# Substitutions in a minibinder against Bacillus phytoene synthase

## The starting design

The starting design was a 93-residue minibinder that laid its beta strands across a helical surface of Bacillus phytoene synthase. All structures and binding effects described here were computed rather than measured.

Target sequence: MTEYETCAQLAEAHFPLYKRTFSSLPPKNRRAAWAVLALFHEADRLDVQELGGFEQAAQDFLNGARADGFLWEALADVRQQFALEEEPLREFIAGQISDREKVTYQEFDDLLMYAGQTGGALGLLLLPVCARRNQEKLRHAAVSLGAAIQLTRVLLGVHTDERAKKRLPRQVMKQFGYTEEELESHTVNKAFMNVWEYIAFEAEAYFEEASEELELFPLYSRPAVTGLLAHYRSELGDMRQRLSQA

Starting binder sequence: MKKWKKLIDEYENNGEPPIIIGFALRDSKDDILESLFVRFRKGKIYVKVLKDGKFSSLTEEEIKNPDLVEDEFAREKLKEALEIIKEFKEKNK

Computed backbone of the complex, before any changes:
Amino acid sequence: MTEYETCAQLAEAHFPLYKRTFSSLPPKNRRAAWAVLALFHEADRLDVQELGGFEQAAQDFLNGARADGFLWEALADVRQQFALEEEPLREFIAGQISDREKVTYQEFDDLLMYAGQTGGALGLLLLPVCARRNQEKLRHAAVSLGAAIQLTRVLLGVHTDERAKKRLPRQVMKQFGYTEEELESHTVNKAFMNVWEYIAFEAEAYFEEASEELELFPLYSRPAVTGLLAHYRSELGDMRQRLSQA
Amino acid sequence: MKKWKKLIDEYENNGEPPIIIGFALRDSKDDILESLFVRFRKGKIYVKVLKDGKFSSLTEEEIKNPDLVEDEFAREKLKEALEIIKEFKEKNK
């Protein structure tokens, strides 16, 4: 119980939209969702050396070792109640480590890999919490929505989060003639908008793919999943309008 | 670390490789006047035109018949992108 309270507090402090969106789930489901969000937060704040210890803790957890600490205690309960998948957890950790090992992102595919490993895998971790049945039919929607949200978060954070700046693929920047100096000075010109819209185009595709299967989510989670998708699409559109007015 | 790229490929394209193509029309000062973005995913083609800081999507009918596209740059680059997609699919089927 106390471990779930810590997860909820972290979700409120760091992902209030996610926390609020999942509040519409039944009580057991929402605290499980908040524990998965706490997993994301706990990994996200660590540097590459700290992630080594985190990776070992995750491997011990997956191998059935005694859970230690609020996060792993909560996730052990989530796994027991919802049959939490192991491979998405491994991929989530791998994505976080890969991200911290990069000084900058070069290829567009590297950004897509990041979005899939961190967002898509998170979606798969949340899937059994959001859908007791039809999980195989819903895997594509879960991965797509998670990836779309991560791409969107990079785009929303480009001027406020140094890690979002490093995630802009330099191949795409070079293609449109957007320079490192311009990125560091937060210059919004035609080249920037092309880079931004190139990435937004992919995020929008993932949102569309996820939206095709929303009705397959059960009624107890459909409002949460639909609301989350709608909110991030709206945030992307609002940011687009703000950037175009600069 | 490569495991996730395989999983994404399985979910994104139903066995077809993803293709994203971008074109930019530039003036004599190297400023971008117009861009066309083409994406092939899961057997579908999506096209966005970015001109004068505003974007629009091409319709399914325009994508199937590029001669319906009034804008010369967008029409010509869409045709080029469709050929690239066709050739890529033939090499990777």

At the centre, binder Phe37 lay against target Phe176, Asn194, Glu197, Tyr198 and Phe201, while Ile32, in a binder loop, also covered Phe176 and Asn194. Binder Arg41 formed salt bridges with target Glu202 and Glu209, and binder Lys48 with target Glu204. Throughout, residues numbered above 100 belong to the target and the rest to the binder. Each variant was made from, and compared with, the working design, meaning the best up to that point.

## Tyrosine 11 to arginine and arginine 26 to glycine

Changing tyrosine 11 to arginine and arginine 26 to glycine had a negative predicted effect. Tyr11, in strand 1, had rested against target Arg139 and hydrogen-bonded to it, while Arg26, in strand 2, had bonded to the backbone of Gln175. The variant could not be placed reliably on the target. Repulsion from Arg139 or a strand loosened by glycine might have contributed, but the two could not be separated. The starting design was retained.

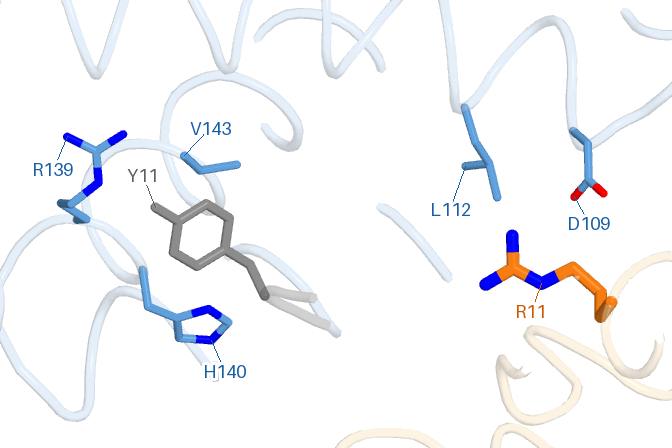
Tyrosine 11 to arginine, laid onto the earlier pose near target Arg139 and His140, with the old side chain gray, the new one orange and target residues blue. Dashes in these pictures mark polar contacts in a single prediction; the text follows the consensus of the predictions, so the two can differ.

## Glutamate 12 to histidine

The modelled interface improved on changing glutamate 12 to histidine, and the substitution was kept. Glu12, in strand 1, had leaned on target Tyr206, whereas His12 only grazed His140, and binder Leu50 lost contact with Asn194. These contacts did not explain the gain, although removing a negative charge near an acidic surface may have helped.

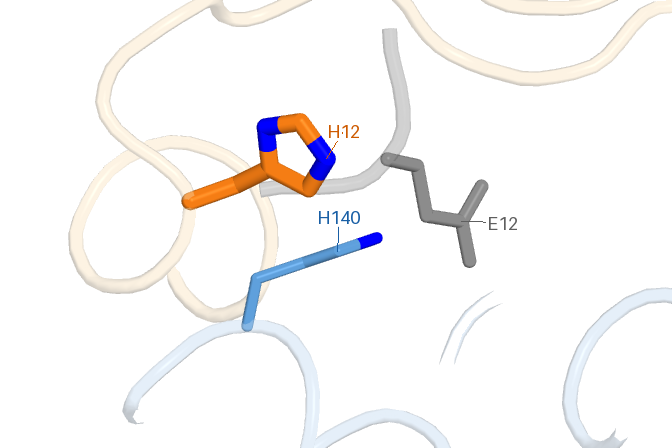
Glutamate 12 to histidine beside target His140, with the old binder laid onto the new pose.

## Tyrosine 46 to lysine and phenylalanine 55 to valine

The variant combining tyrosine 46 to lysine with phenylalanine 55 to valine far outperformed the working design in silico, and replaced it. In strand 4, Lys46 preserved the contact with target Phe201 and added a salt bridge to Glu208. In strand 5, Val55 met Glu197 as phenylalanine had. Binder Lys48 also gained a salt bridge to Glu197 and a hydrogen bond to its backbone. Better charge pairing and reduced bulk could both have contributed.

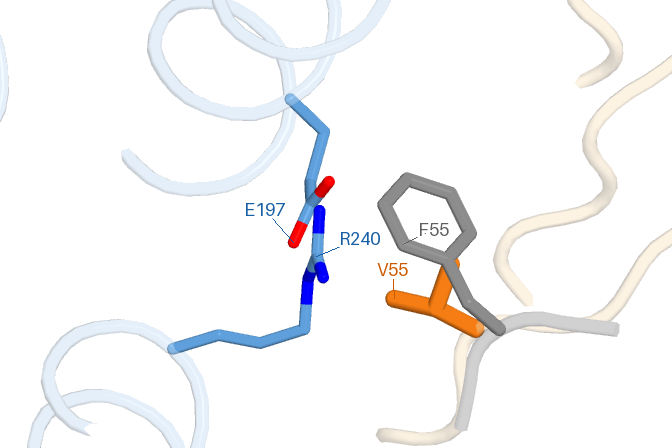
Phenylalanine 55 to valine, with target Glu197 and Arg240.

## Isoleucine 32 to alanine

Isoleucine 32 to alanine was predicted to be strongly deleterious and was discarded. The loop isoleucine had nestled against target Phe176, Lys190 and Asn194, with a backbone hydrogen bond to Lys190. Alanine only brushed the last two, suggesting that this patch needed a larger hydrophobic side chain to cover it.

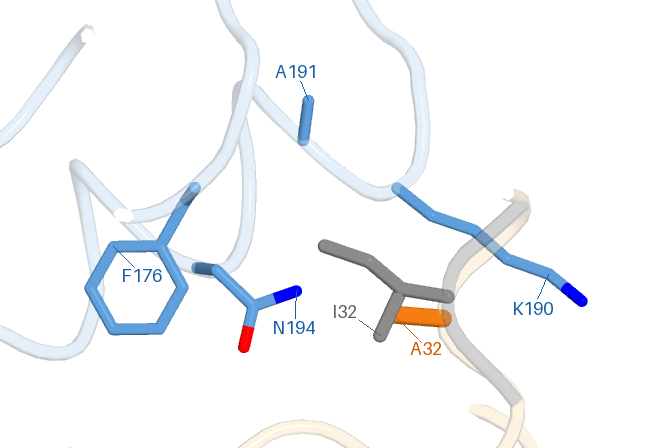
Isoleucine 32 to alanine, with target Phe176, Lys190, Ala191 and Asn194.

## Proline 18 to tyrosine

Changing proline 18 to tyrosine made the design more likely to bind, by the model, and was carried forward. Pro18, in strand 2, had scarcely reached target Glu202, whereas Tyr18 lay against it and formed a hydrogen bond. The pose also shifted, bringing binder Leu7 to Gln175, Asp9 to Tyr198 and Tyr11 to Phe108, at the cost of some other contacts. The gain could have reflected either the new side chain or the removal of proline, which fits poorly in strands.

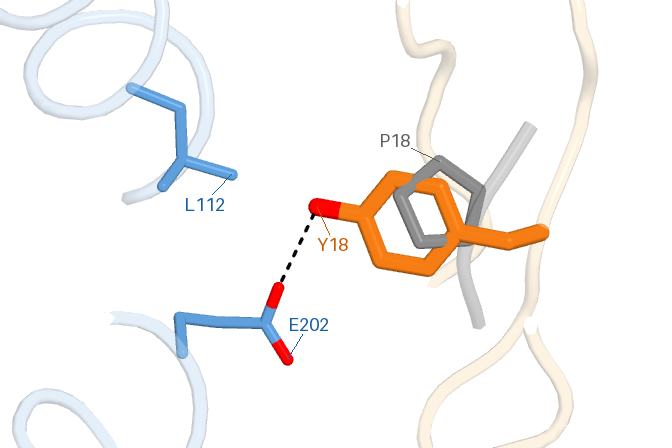
Proline 18 to tyrosine, with target Leu112 and Glu202.

## Arginine 41 to leucine

Arginine 41 to leucine underperformed in silico, so arginine stayed. From strand 3, Arg41 had touched target Tyr206 and formed salt bridges with Glu202 and Glu209. Leucine still met Glu209 but could pair with neither carboxylate, which probably accounted for the decline.

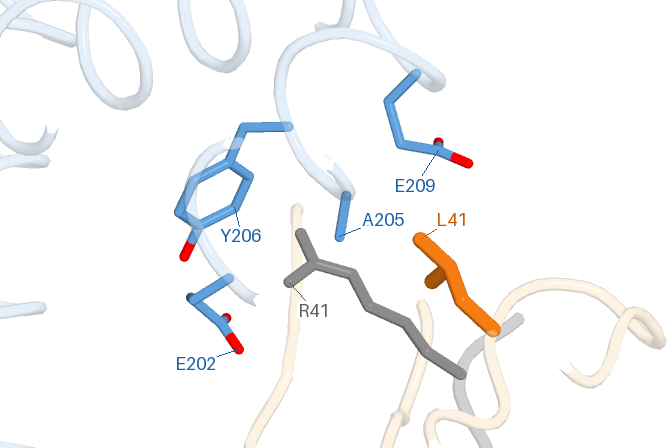
Arginine 41 to leucine, with target Glu202, Ala205, Tyr206 and Glu209.

## Valine 55 to phenylalanine

The modelled interface deteriorated sharply on returning valine 55 to phenylalanine. Both side chains contacted target Glu197 and Arg240, but with phenylalanine, binder Lys48 lost its hydrogen bond to the Glu197 backbone. The ring may have crowded that arrangement. This single reversal suggested that valine had contributed to the earlier paired gain, and Val55 was retained.

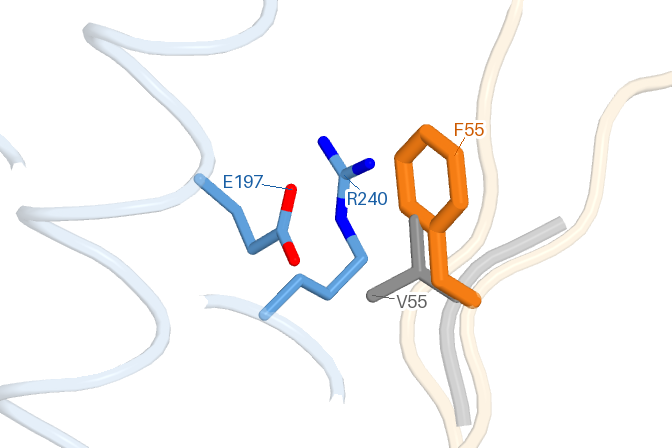
Valine 55 to phenylalanine, with target Glu197 and Arg240.

## Phenylalanine 37 to isoleucine

The predicted effect of phenylalanine 37 to isoleucine was strongly negative, and it was not adopted. At this strand 3 position, isoleucine still met target Glu197, Tyr198 and Phe201 but no longer reached Phe176, and binder Ile32 parted from Asn194. A shorter, branched side chain apparently could not span the aromatic patch as the flat ring had.

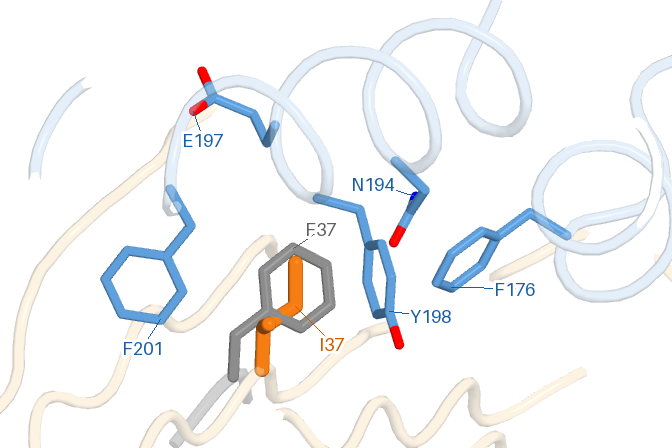
Phenylalanine 37 to isoleucine, with target Phe176, Tyr198 and Phe201.

## Asparagine 13 to tyrosine and phenylalanine 37 to tryptophan

Together, asparagine 13 to tyrosine and phenylalanine 37 to tryptophan left the design far less likely to bind, by the model, and neither was kept. Asn13, in strand 1, had only skimmed target His140, Tyr206 and Glu209, while Phe37 had occupied the centre. No dependable pose emerged for the variant. Tryptophan may have been too large, though Tyr13 could also have been responsible.

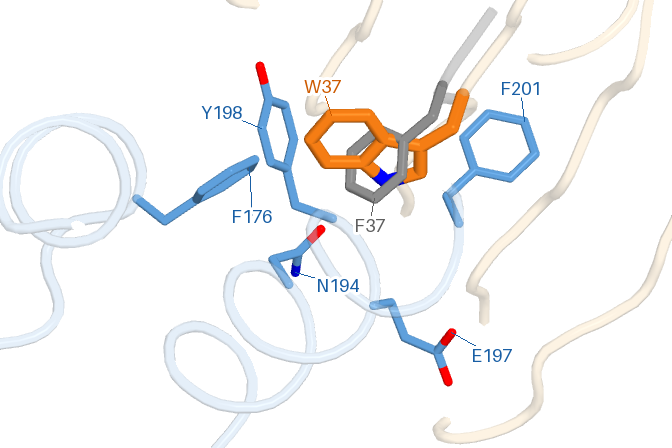
Phenylalanine 37 to tryptophan, with target Phe176, Tyr198 and Phe201.

## Aspartate 9 to asparagine

Aspartate 9 to asparagine was predicted to be neutral, leaving Asp9 in place. Both versions of this strand 1 residue hydrogen-bonded to target Tyr198, and the amide added a bond to Gln175. That addition may merely have replaced a similar bond to water.

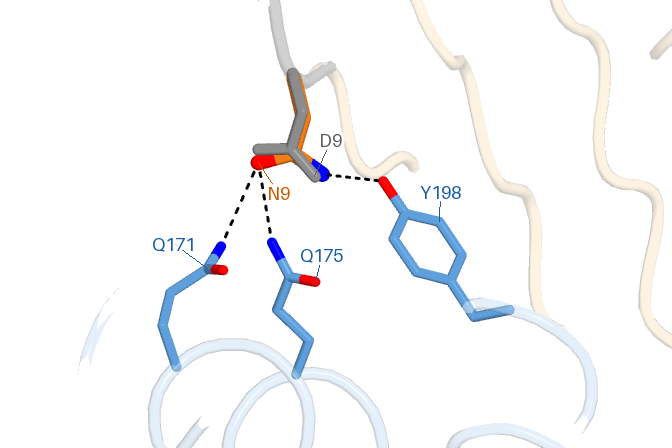
Aspartate 9 to asparagine, with target Gln171, Gln175 and Tyr198.

## Tyrosine 18 to asparagine

Tyrosine 18 to asparagine performed about as well as the working design in silico. Asparagine gave up the packing and hydrogen bond with target Glu202 and found no stable partner. The earlier gain here may therefore have owed more to losing proline than to the tyrosine's contacts. Tyr18 remained.

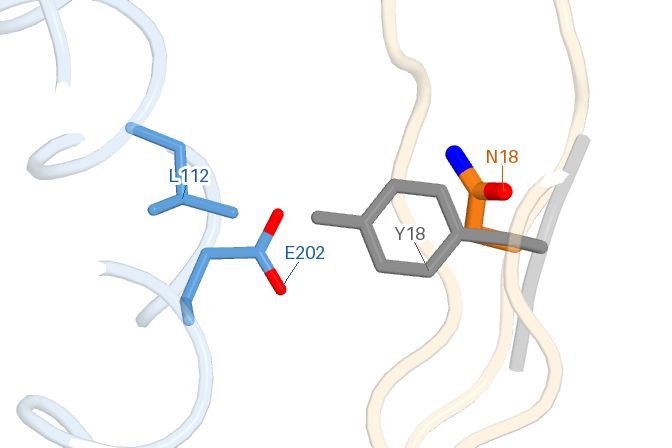
Tyrosine 18 to asparagine, with target Leu112 and Glu202.

## Isoleucine 20 to methionine and phenylalanine 37 to leucine

With isoleucine 20 to methionine and phenylalanine 37 to leucine, the modelled interface deteriorated, and the pair was dropped. Met20, in strand 2, stayed against target Tyr198 and Phe201 but exchanged Glu202 for Phe108. Leu37, like Ile37 before it, fell short of Phe176. That shared loss was a plausible cause, although the methionine's effect was not isolated.

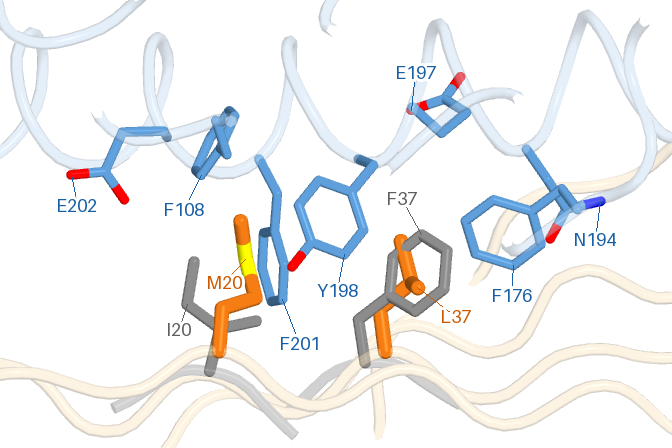
Phenylalanine 37 to leucine and isoleucine 20 to methionine, with target Phe108, Phe176, Tyr198 and Phe201.

## Lysine 5 to isoleucine and tyrosine 11 to arginine

Lysine 5 to isoleucine with tyrosine 11 to arginine, both in strand 1, was predicted to be beneficial, and this variant became the working design. Lys5 had hardly met target Gln175, whereas Ile5 settled against hydrophobic Phe176. Arg11 maintained the tyrosine's contacts with Phe108 and Leu112 and formed salt bridges with Asp109 and Glu202. Either substitution could have supplied the gain. When first tried, Arg11 had come with a different companion substitution, in a design where position 11 faced positively charged Arg139.

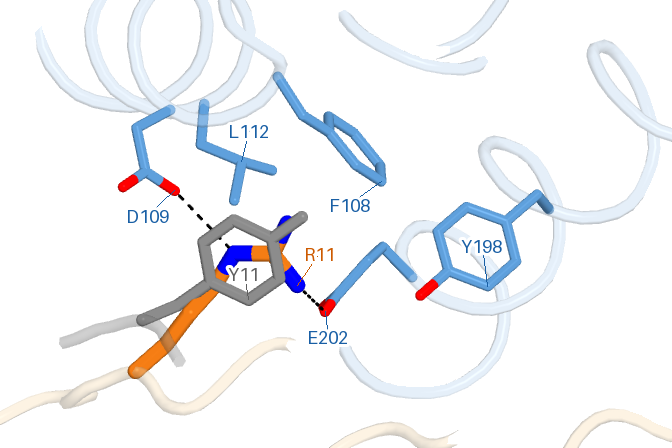
Tyrosine 11 to arginine, with target Phe108, Asp109, Leu112 and Glu202.

## Leucine 50 to tyrosine

Leucine 50 to tyrosine had a negative predicted effect and was set aside. Leu50, in strand 4, had sat against target Asn194 and Glu197; tyrosine traded the latter for Met193. Binder Phe37 lost Asn194, Arg41 its bridge to Glu202, and Lys48 its bond to the Glu197 backbone. As at position 55, a bulky ring appeared to disturb other interactions.

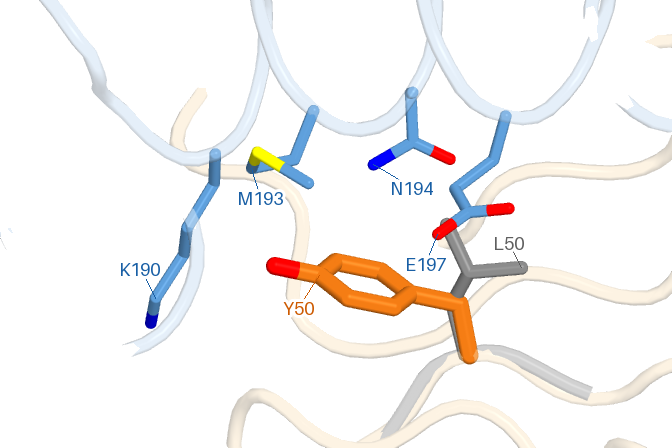
Leucine 50 to tyrosine, with target Lys190, Met193, Asn194 and Glu197.

## Arginine 11 to methionine

Changing arginine 11 to methionine left the design about equally likely to bind, by the model, and Arg11 was retained. Methionine lay against target Phe108, Asp109 and Leu112 without the arginine's salt bridges. Those bridges thus seemed dispensable, with nonpolar contact from a long side chain sufficient here.

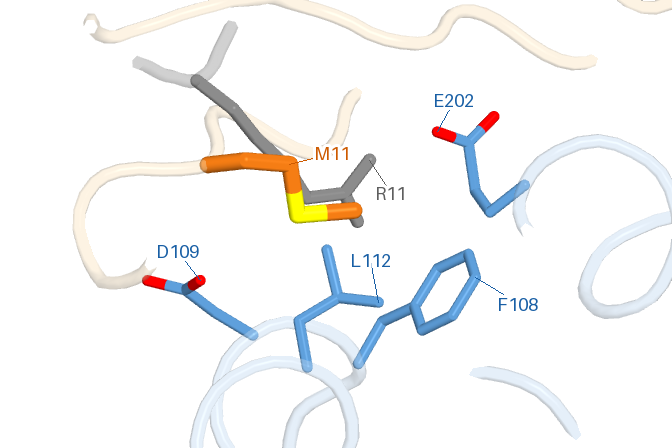
Arginine 11 to methionine, with target Phe108, Asp109, Leu112 and Glu202.

## Phenylalanine 37 to asparagine and arginine 41 to tyrosine

The variant carrying phenylalanine 37 to asparagine and arginine 41 to tyrosine greatly underperformed in silico and was rejected. It lacked both the ring that had spanned the target's aromatic patch and the charge that had paired with Glu202 and Glu209. Either loss could have mattered, but its position on the target was too uncertain to assign new contacts.

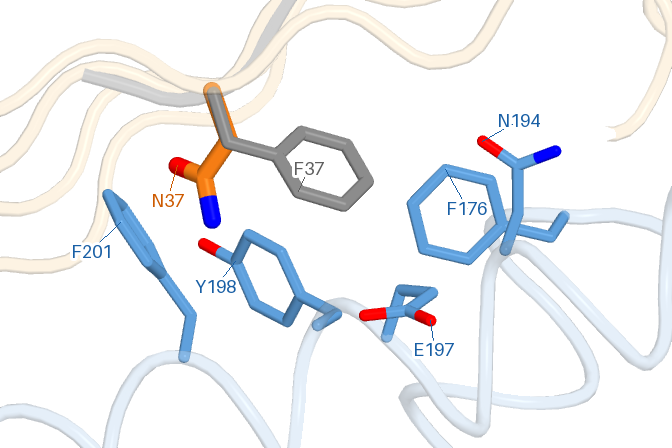
Phenylalanine 37 to asparagine, laid onto the earlier pose near target Phe176, Tyr198 and Phe201.

## The final design

The best design far outperformed the start in silico and had a confidently predicted interface. It carried lysine 5 to isoleucine, tyrosine 11 to arginine, glutamate 12 to histidine, proline 18 to tyrosine, tyrosine 46 to lysine and phenylalanine 55 to valine.

Final binder sequence: MKKWIKLIDERHNNGEPYIIIGFALRDSKDDILESLFVRFRKGKIKVKVLKDGKVSSLTEEEIKNPDLVEDEFAREKLKEALEIIKEFKEKNK

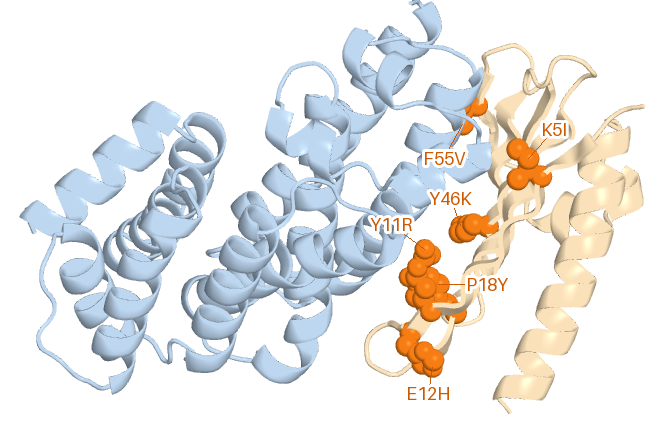
The final complex, with the target pale blue, the binder pale orange and side chains that differ from the start as orange spheres.

## What this target wants from a binder

The predictions favored a hydrophobic centre, with phenylalanine at binder position 37 spanning target Phe176, Tyr198 and Phe201, and a substantial aliphatic side chain at position 32. Around it, they favored positive charges facing the target's glutamates: Arg41 at Glu202 and Glu209 had the clearest support, while Lys46 and Lys48 formed salt bridges but were never tested alone. Compact aliphatic residues suited positions 50 and 55, near Glu197. Positions 9, 11 and 18 were more tolerant, and extra polar contacts there brought no clear predicted benefit.

The predictions argued against shrinking Ile32, removing the charge at position 41, placing aromatic rings at 50 or 55, and keeping proline at 18. Every variant that replaced Phe37, alone or alongside another substitution, was less likely to bind by the model.